# Shaping an antibody against a DNA alkylation repair protein

The starting design is an antibody Fv that sits against a mostly helical, acid-rich surface of a DNA alkylation repair protein from Bacillota.

Target, possibly a single domain: MTCNEIISQLQAMSSEKHKANVIKLGIPEENSIGVSTTEIRALAKKIEKSQDLAYELWQSGYHEARLLAVLLFDKKKTTLEEVDTLMSDVVSWDLCDHLCKNLIVKMKDFDQLITLWITSQHTYKNGALLR

Starting design: VH: QVQLQQSDAELVKPGASVKISCKASGYTFTFYNIHWVKQKPEQGLEWIGYIYPSNGNTKYNEKFKGKATLTADKSSSTAYMQLNSLTSEDSAVYFCKMSYGRYWGQGTTLTVSS VL: DIVMTQSQKFMSTSLGNRVSVTCKASQNVLNAVAWFQQKPGQSPKTLIYSADTRHSGVPDRFTGSGSGTDFTLTINNVQSEDLAEYFCQQTLYYPYTFGGGTKLEIK

Structure prediction before any mutation:
């Protein structure tokens, strides 16, 4: 599946209830689709993991596309620099938690990220240490 | 086919500025950081910094703050490094590389000569 | 700044031999080390990242090992095209520093 096809499917899954929830997280309306995490996980199971596809989804700017992207990164191919860069883009605590639980803790380089982020002044990099 | 094509060699006078380009093709430019590296003959490699083209965020080696400025133009898939207040110590070959560690530009030779 | 030390500036070997290029970090860099090959007159290219992970298209005879402060690039069955300079780099702490390089000659 292409990024555009996936975004179209996410948009077709939209509900006003879930969109309101995303907006309450502080996500601008233009970056909010309104898809539950349950539906996002179900869609992820139909998609083969791919670094390129994950980056396309992440950089679309849609909150739900970023949640999906986290599930599509291959933990064996994802470097410490890449994760540090992704966390720099995070603007909500639910996405921070999601990235930590579904990718970061599964990486062999987890302890290295702790070392790097202990001294960071970035809110979400510091907050990830409490997870 | 991934390619990082750098601008041509430069011969400049001390005190001038130069802007070296690095045009990406064969992959999506915004996905990966673009790193810049200096190589002087007989002195090895020095990391200058990187830029994340998606949002323009940069990180610099403190040695090069004030000397180098990194920018990126998403519409042309091109990263730039401007070097200011040039001296003979800036004469080197400069490389760009993707953060996904495999691909390097061909290098741009800068010669600063009085 | 973290100093990456390649104690052997020059190495000489024969075709088919095994050679090990070493790199020592001035402090613990975990496994955040990359290895590069630069042939004469060419730009560098990446061989290894994350200490032991081979770049796609890199021959199996190149292997990386080590963690913490001591890292090794091993070249098995050395070929004539392996005539190059080899550099390590740590990628954990800014600035990302390189080793001084090791030039491999083939007799």
């Amino acid at each position: 599946m292409t990024c555009n096809e996936i975004i179209s499917q996410l948009q077709a899954m939209s509900s006003e209830k879930h969109k309101a929830n995303v907006i309450k997280l502080g996500i601008p309306e233009e970056n909010s689709i309104g898809v539950s995490t349950t539906e996002i996980r179900a869609l992820a199971k139909k998609i083969e993991k791919s670094q390129d596809l994950a980056y396309e989804l992440w950089q679309s700017g849609y909150h739900e596309a970023r949640l999906l992207a986290v599930l599509l990164f291959d933990k064996k191919k994802t470097t410490l620099e890449e994760v540090d860069t992704l966390m720099s883009d995070v603007v909500s605590w639910d996405l921070c938690d999601h990235l930590c639980k579904n990718l970061i803790v599964k990486m062999k380089d987890f302890d290295q990220l702790i070392t790097l982020w202990i001294t960071s002044q970035h809110t979400y990099k510091n907050g990830a240490l409490l997870r | 086919q991934v390619q990082l094509q750098q601008s041509d060699a430069e011969l400049v006078k001390p005190g001038a500025s130069v802007k070296i380009s690095c045009k990406a093709s064969g992959y999506t430019f915004t996905f990966y950081n673009i790193h810049w590296v200096k190589q002087k003959p007989e002195q090895g490699l020095e990391w200058i910094g990187y830029i994340y083209p998606s949002n323009g965020n940069t990180k610099y080696n403190e040695k090069f703050k004030g000397k180098a400025t990194l920018t990126a133009d998403k519409s042309s898939s091109t990263a730039y490094m401007q070097l200011n207040s040039l001296t003979s110590e800036d004469s080197a070959v400069y490389f760009c590389k993707m953060s996904y560690g495999r691909y390097w530009g061909q290098g741009t030779t800068l010669t600063v000569s009085s | 700044d973290i100093v990456m030390t390649q104690s052997q500036k020059f190495m000489s070997t024969s075709l088919g031999n095994r050679v090990s290029v070493t790199c020592k970090a001035s402090q613990n860099v975990l496994n955040a080390v990359a290895w590069f090959q630069q042939k004469p007159g060419q730009s560098p290219k990446t061989l290894i990242y994350s200490a032991d992970t081979r770049h796609s298209g890199v021959p199996d005879r190149f292997t990386g090992s080590g963690s913490g402060t001591d890292f090794t690039l091993t070249i098995n069955n050395v070929q004539s095209e392996d005539l190059a300079e080899y550099f390590c780099q740590q990628t954990l702490y800014y600035p990302y520093t390189f080793g001084g390089g090791t030039k491999l000659e083939i007799k």

No binding has been measured; every structure and outcome here is a computed prediction. H: and L: mark the antibody's heavy and light chains, and target residues have no prefix. Numbering is sequential along each chain.

In CDR-H1, H:F31 rests against D52, Y55, E56 and Q59, while H:N33 and H:H35 hydrogen-bond to E81. H:T30 and H:Y52 bond to Q59, and H:N55 to D89. The light chain meets D109, Q112 and T115. Each new design is compared with the working design, the best so far.

## Design 1

Problem: Does L:A32N, in CDR-L1, make a stronger or weaker binder?

Solution: Stronger, by prediction, so this becomes the working design. Alanine grazes Q112, and asparagine only grazes D109, which explains little. The benefit may be indirect, since L:Y96 gains a hydrogen bond to E81.

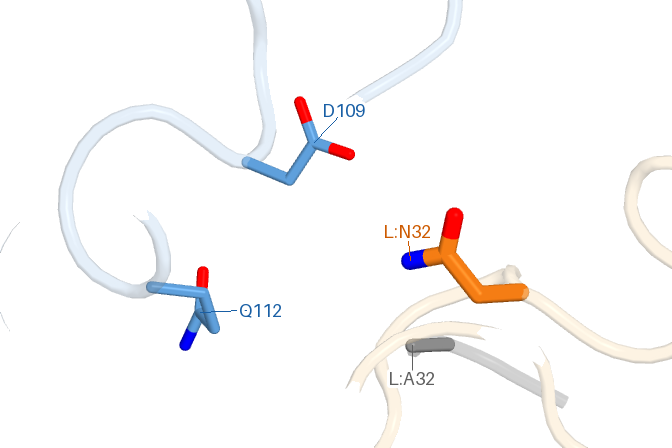
L:A32N is shown with the old side chain gray, the new one orange, and target residues D109 and Q112 blue. These views use one predicted model apiece and draw its polar contacts as dashes; only those that persist from model to model count as bonds in the text.

## Design 2

Problem: Are H:Y52L in CDR-H2 and L:L30F in CDR-L1 likely to reinforce the interaction?

Solution: No, they are predicted to undermine it severely, and both are dropped. H:Y52 hydrogen-bonds to Q59 and lies against T85, while L:L30 contacts D109 and Q112. The variant cannot be placed reliably. Leucine's lack of a hydroxyl is a plausible cause, but so is phenylalanine's added bulk.

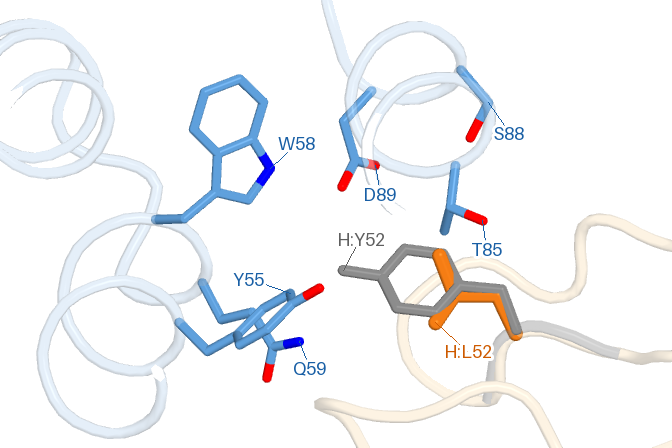
H:Y52L is overlaid on the working design's pose, near Q59, T85 and D89.

## Design 3

Problem: Would you keep or drop L:N31Q in CDR-L1 with L:Y94F in CDR-L3?

Solution: Drop them; predicted binding suffers. Either amide at L:31 merely brushes K108. L:Y94 hydrogen-bonds to D84 and leans on L116, whereas phenylalanine holds no lasting contact. The missing hydroxyl is the likelier cause, though neither edit is tested alone.

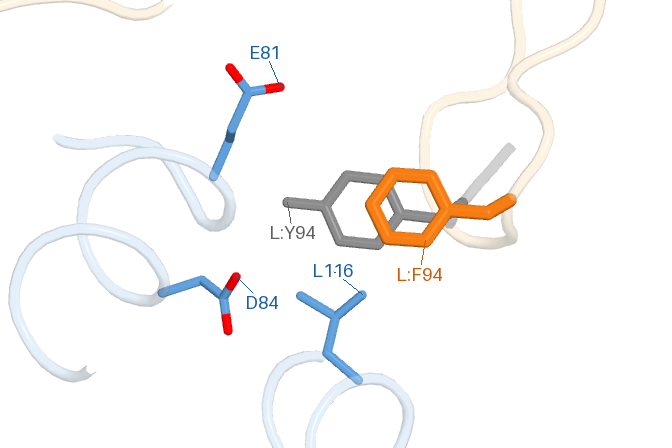
L:Y94F is shown with E81, D84 and L116.

## Design 4

Problem: What would you expect H:Y32V in CDR-H1 and L:Y96W in CDR-L3 to do to binding?

Solution: They are expected to weaken it greatly, so the working design stands. H:Y32 bonds to D52 and rests on Y55, and L:Y96 touches and hydrogen-bonds to E81. No trustworthy pose emerges to show new contacts. Both edits remove a hydroxyl that can donate to a carboxylate, and either could be responsible.

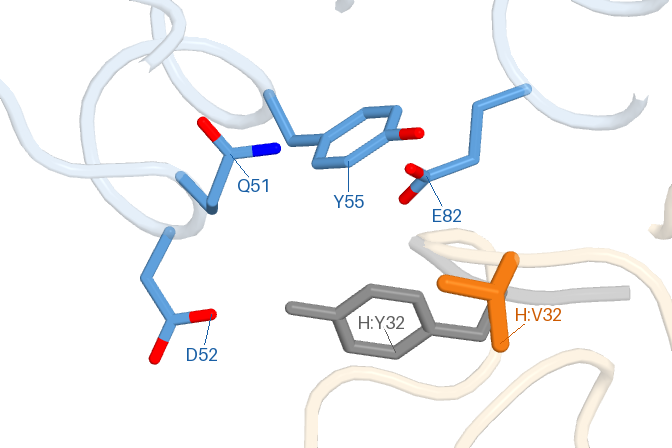
H:Y32V is overlaid on the working design's pose, near D52 and Y55.

## Design 5

Problem: Is binding worse or better with H:N33Q, in CDR-H1?

Solution: Far worse, as modelled, so asparagine stays. H:N33 hydrogen-bonds to E81 and T85, and with glutamine the antibody's placement becomes uncertain. Glutamine offers the same amide one methylene farther out, which suggests that exact reach matters here.

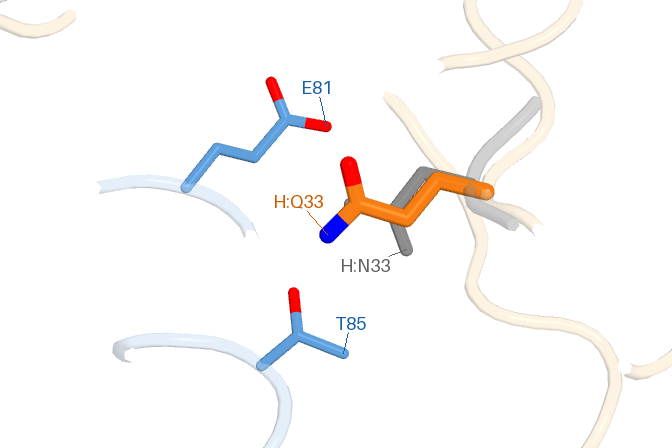
H:N33Q is overlaid on the working design's pose, beside E81 and T85.

## Design 6

Problem: How does a design with L:L92D and L:Y94N, both in CDR-L3, compare with the working design?

Solution: It is predicted to underperform and is set aside. L:L92 nestles against L80 and Q112, whereas aspartate only skims Q112. Asparagine at L:94 loses tyrosine's contacts with D84 and L116, and the bond from L:Y96 to E81 also disappears. As in design 3, losing tyrosine's reach to D84 may contribute.

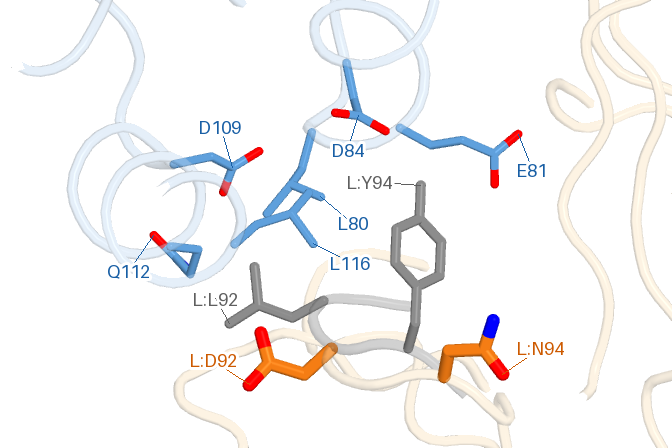
L:L92D and L:Y94N are shown with L80, D84, Q112 and L116.

## Design 7

Problem: Do H:Y32R in CDR-H1 and L:Y94R in CDR-L3 make a stronger or weaker binder?

Solution: Much weaker, by prediction, and neither is kept. The tyrosines hydrogen-bond to D52 and D84 respectively. Arginines could in principle pair with those acids, yet no dependable pose results. Opposite charge alone apparently cannot replace the fit of one or both rings.

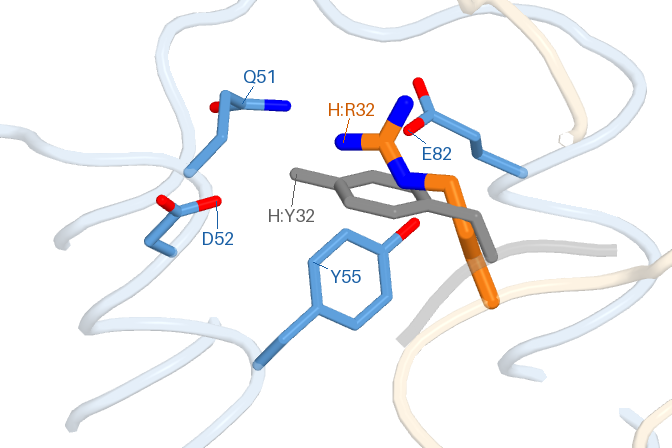
H:Y32R is overlaid on the working design's pose, near D52, Y55 and E82.

## Design 8

Problem: Are H:F31R in CDR-H1 and H:R102Q in CDR-H3 likely to reinforce the interaction?

Solution: Yes, the predicted gain is large, and both join the working design. Phenylalanine lies against D52, Y55, E56 and Q59 without offering the acids a charged partner. Arginine keeps the contact with Y55 and forms salt bridges to D52 and E82. Elsewhere, H:S54 meets Q59 and H:Y100 bonds to T79, while H:Y32 lets go of D52 and Y55.

Neither residue at H:102 contacts the target steadily. The salt bridges are thus the likelier explanation, although this design cannot separate the edits.

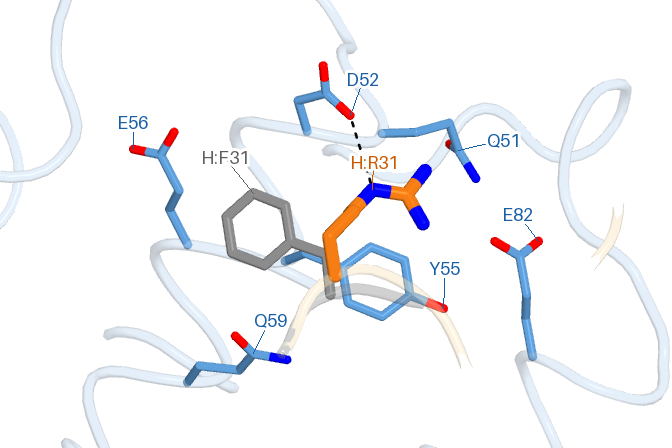
H:F31R is shown with D52, Y55, E56, Q59 and E82.

## Design 9

Problem: Would you keep or drop H:Y52H with H:N57Y, both in CDR-H2?

Solution: Drop them; computed binding suffers badly. Histidine preserves tyrosine's contact with T85 and bond to D89, but loses the bond to Q59. The new H:Y57 still touches S88 and adds hydrogen bonds to D84 and K125. However, H:R31 loses its bridge to E82, H:S54 its contact with Q59, and H:Y100 its bond to T79. These scattered losses seem to outweigh the local gains.

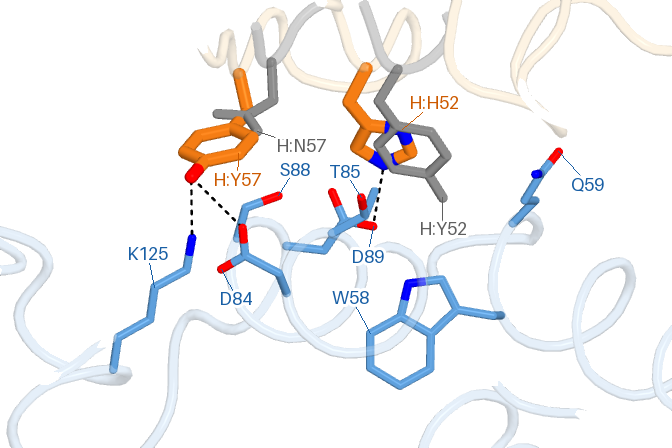
H:Y52H and H:N57Y are shown with Q59, D84, T85, S88, D89 and K125.

## Design 10

Problem: What would you expect H:R31Q, in CDR-H1, to do to binding?

Solution: It is expected to weaken it sharply, so arginine stays. Glutamine still rests on Y55 but cannot form the salt bridges to D52 and E82. The pose shifts, parting H:S54 from Q59 and H:Y100 from T79. This lone edit isolates arginine's importance, which probably comes from its charge and reach.

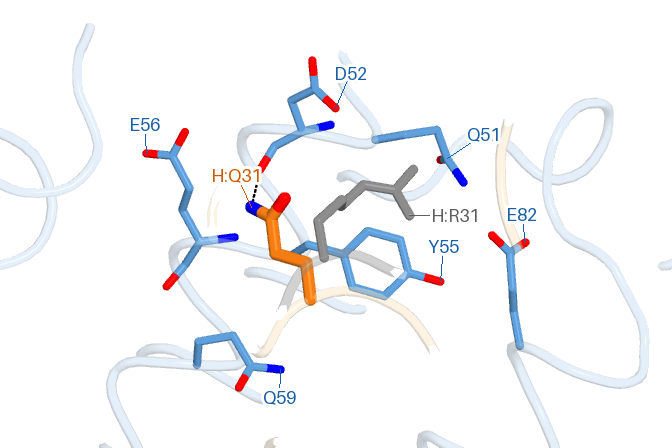
H:R31Q is shown with D52, Y55 and E82.

## Design 11

Problem: Is binding worse or better with H:N33M in CDR-H1 and H:K59G in CDR-H2?

Solution: Far worse, as modelled, and both are discarded. The variant has no reliable placement. Methionine lacks the amide with which H:N33 bonds to E81 and T85, while glycine removes a lysine that only grazes D84. Design 5 casts suspicion on H:N33M, though glycine could also loosen the backbone.

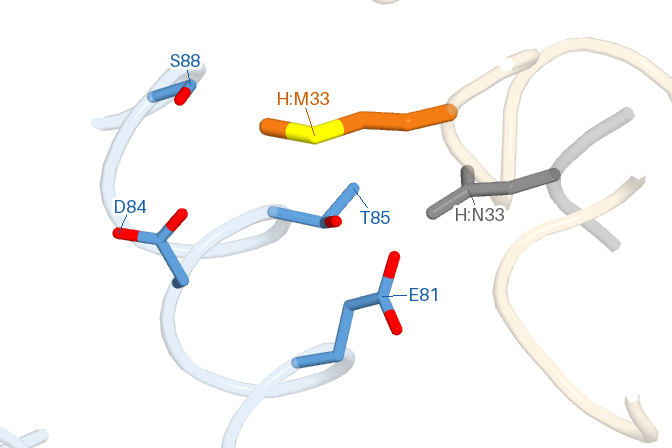
H:N33M is shown with E81, D84, T85 and S88.

## Design 12

Problem: How does a design with H:H35K in CDR-H1 and H:K59H in CDR-H2 compare with the working design?

Solution: It is predicted to fall far short and is not kept. H:H35 hydrogen-bonds to E81, and H:K59 scarcely reaches D84; the variant's pose is too uncertain to read. Flexible lysine may fail to position a donor as the histidine ring does, but the two effects cannot be separated.

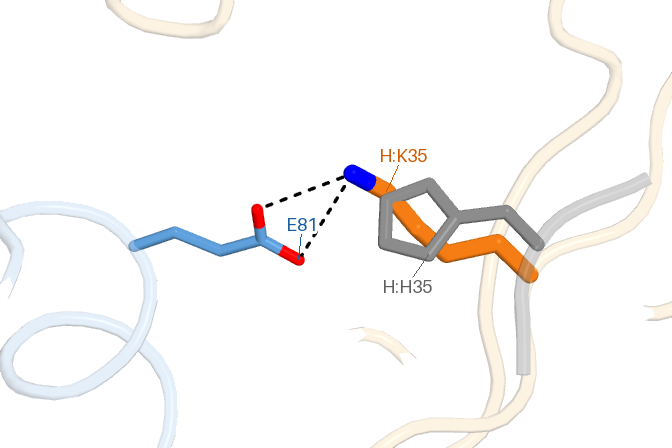
H:H35K is shown beside E81.

## Design 13

Problem: Do H:R31Y in CDR-H1 and L:N32A in CDR-L1 make a stronger or weaker binder?

Solution: Much weaker, by prediction, so the working design is unchanged. No convincing pose is found. Tyrosine cannot reproduce arginine's salt bridges to D52 and E82, and alanine reverses design 1, removing the amide near D109. Both losses may contribute.

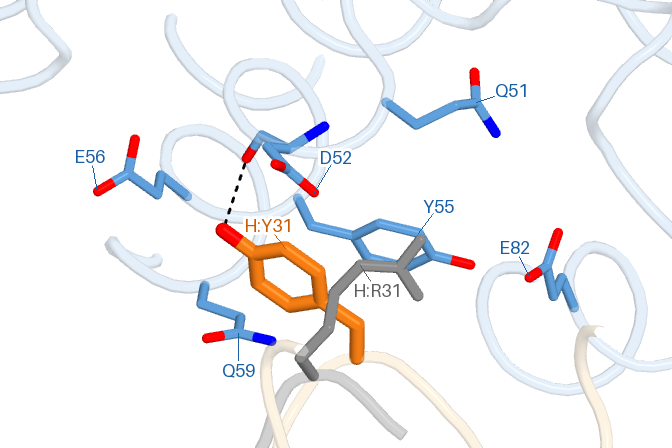
H:R31Y is shown with D52, Y55 and E82.

## Design 14

Problem: Are H:K59R in CDR-H2 and L:L92N in CDR-L3 likely to reinforce the interaction?

Solution: Yes, predicted binding improves, and both are kept. Where lysine only brushes D84, arginine forms a salt bridge and lies against L116, despite the nearby positive charge of K125. Asparagine trades leucine's packing against L80 and Q112 for a hydrogen bond to Q112. L:N32 now bonds to K108 and D109, L:L30 exchanges Q112 for K108, and H:S54 leaves Q59. The new polar pairings plausibly explain the gain, but neither edit can claim it alone.

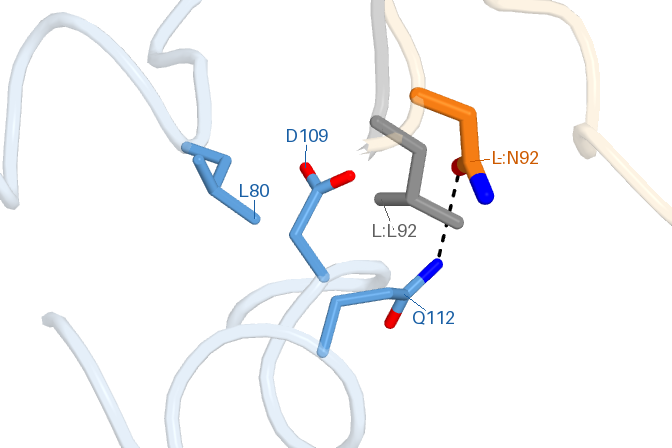
L:L92N is shown with L80, D109 and Q112.

## What this target wants

Design 14 is the best overall, with a confidently modelled interface and predicted binding far better than at the start. It carries H:F31R, H:K59R, H:R102Q, L:A32N and L:L92N.

Final design: VH: QVQLQQSDAELVKPGASVKISCKASGYTFTRYNIHWVKQKPEQGLEWIGYIYPSNGNTRYNEKFKGKATLTADKSSSTAYMQLNSLTSEDSAVYFCKMSYGQYWGQGTTLTVSS VL: DIVMTQSQKFMSTSLGNRVSVTCKASQNVLNNVAWFQQKPGQSPKTLIYSADTRHSGVPDRFTGSGSGTDFTLTINNVQSEDLAEYFCQQTNYYPYTFGGGTKLEIK

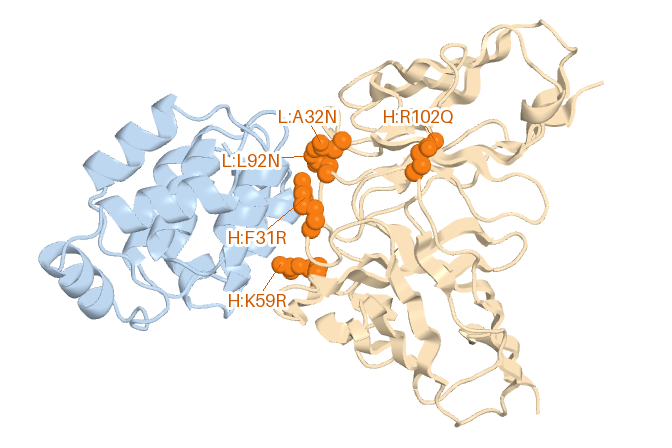
The final complex shows the target pale blue and the binder pale orange, with side chains that differ from the start as orange spheres.

The predictions favor arginine at H:31, facing D52 and Y55, and, on less direct evidence, at H:59, facing D84. Around E81 they favor asparagine at H:33, histidine at H:35 and tyrosine at L:96. Tyrosines at H:52 and L:94 combine packing with hydrogen bonds, the first to Q59 and D89 and the second to D84. Asparagines at L:32 and L:92 suit the polar patch of K108, D109 and Q112.

The predictions argue most directly against neutralizing H:R31 or lengthening H:N33. Paired edits also caution against replacing the interface tyrosines or H:H35, even with positive residues. On this acidic surface, charge appears to help only where the side chain's length and shape also fit.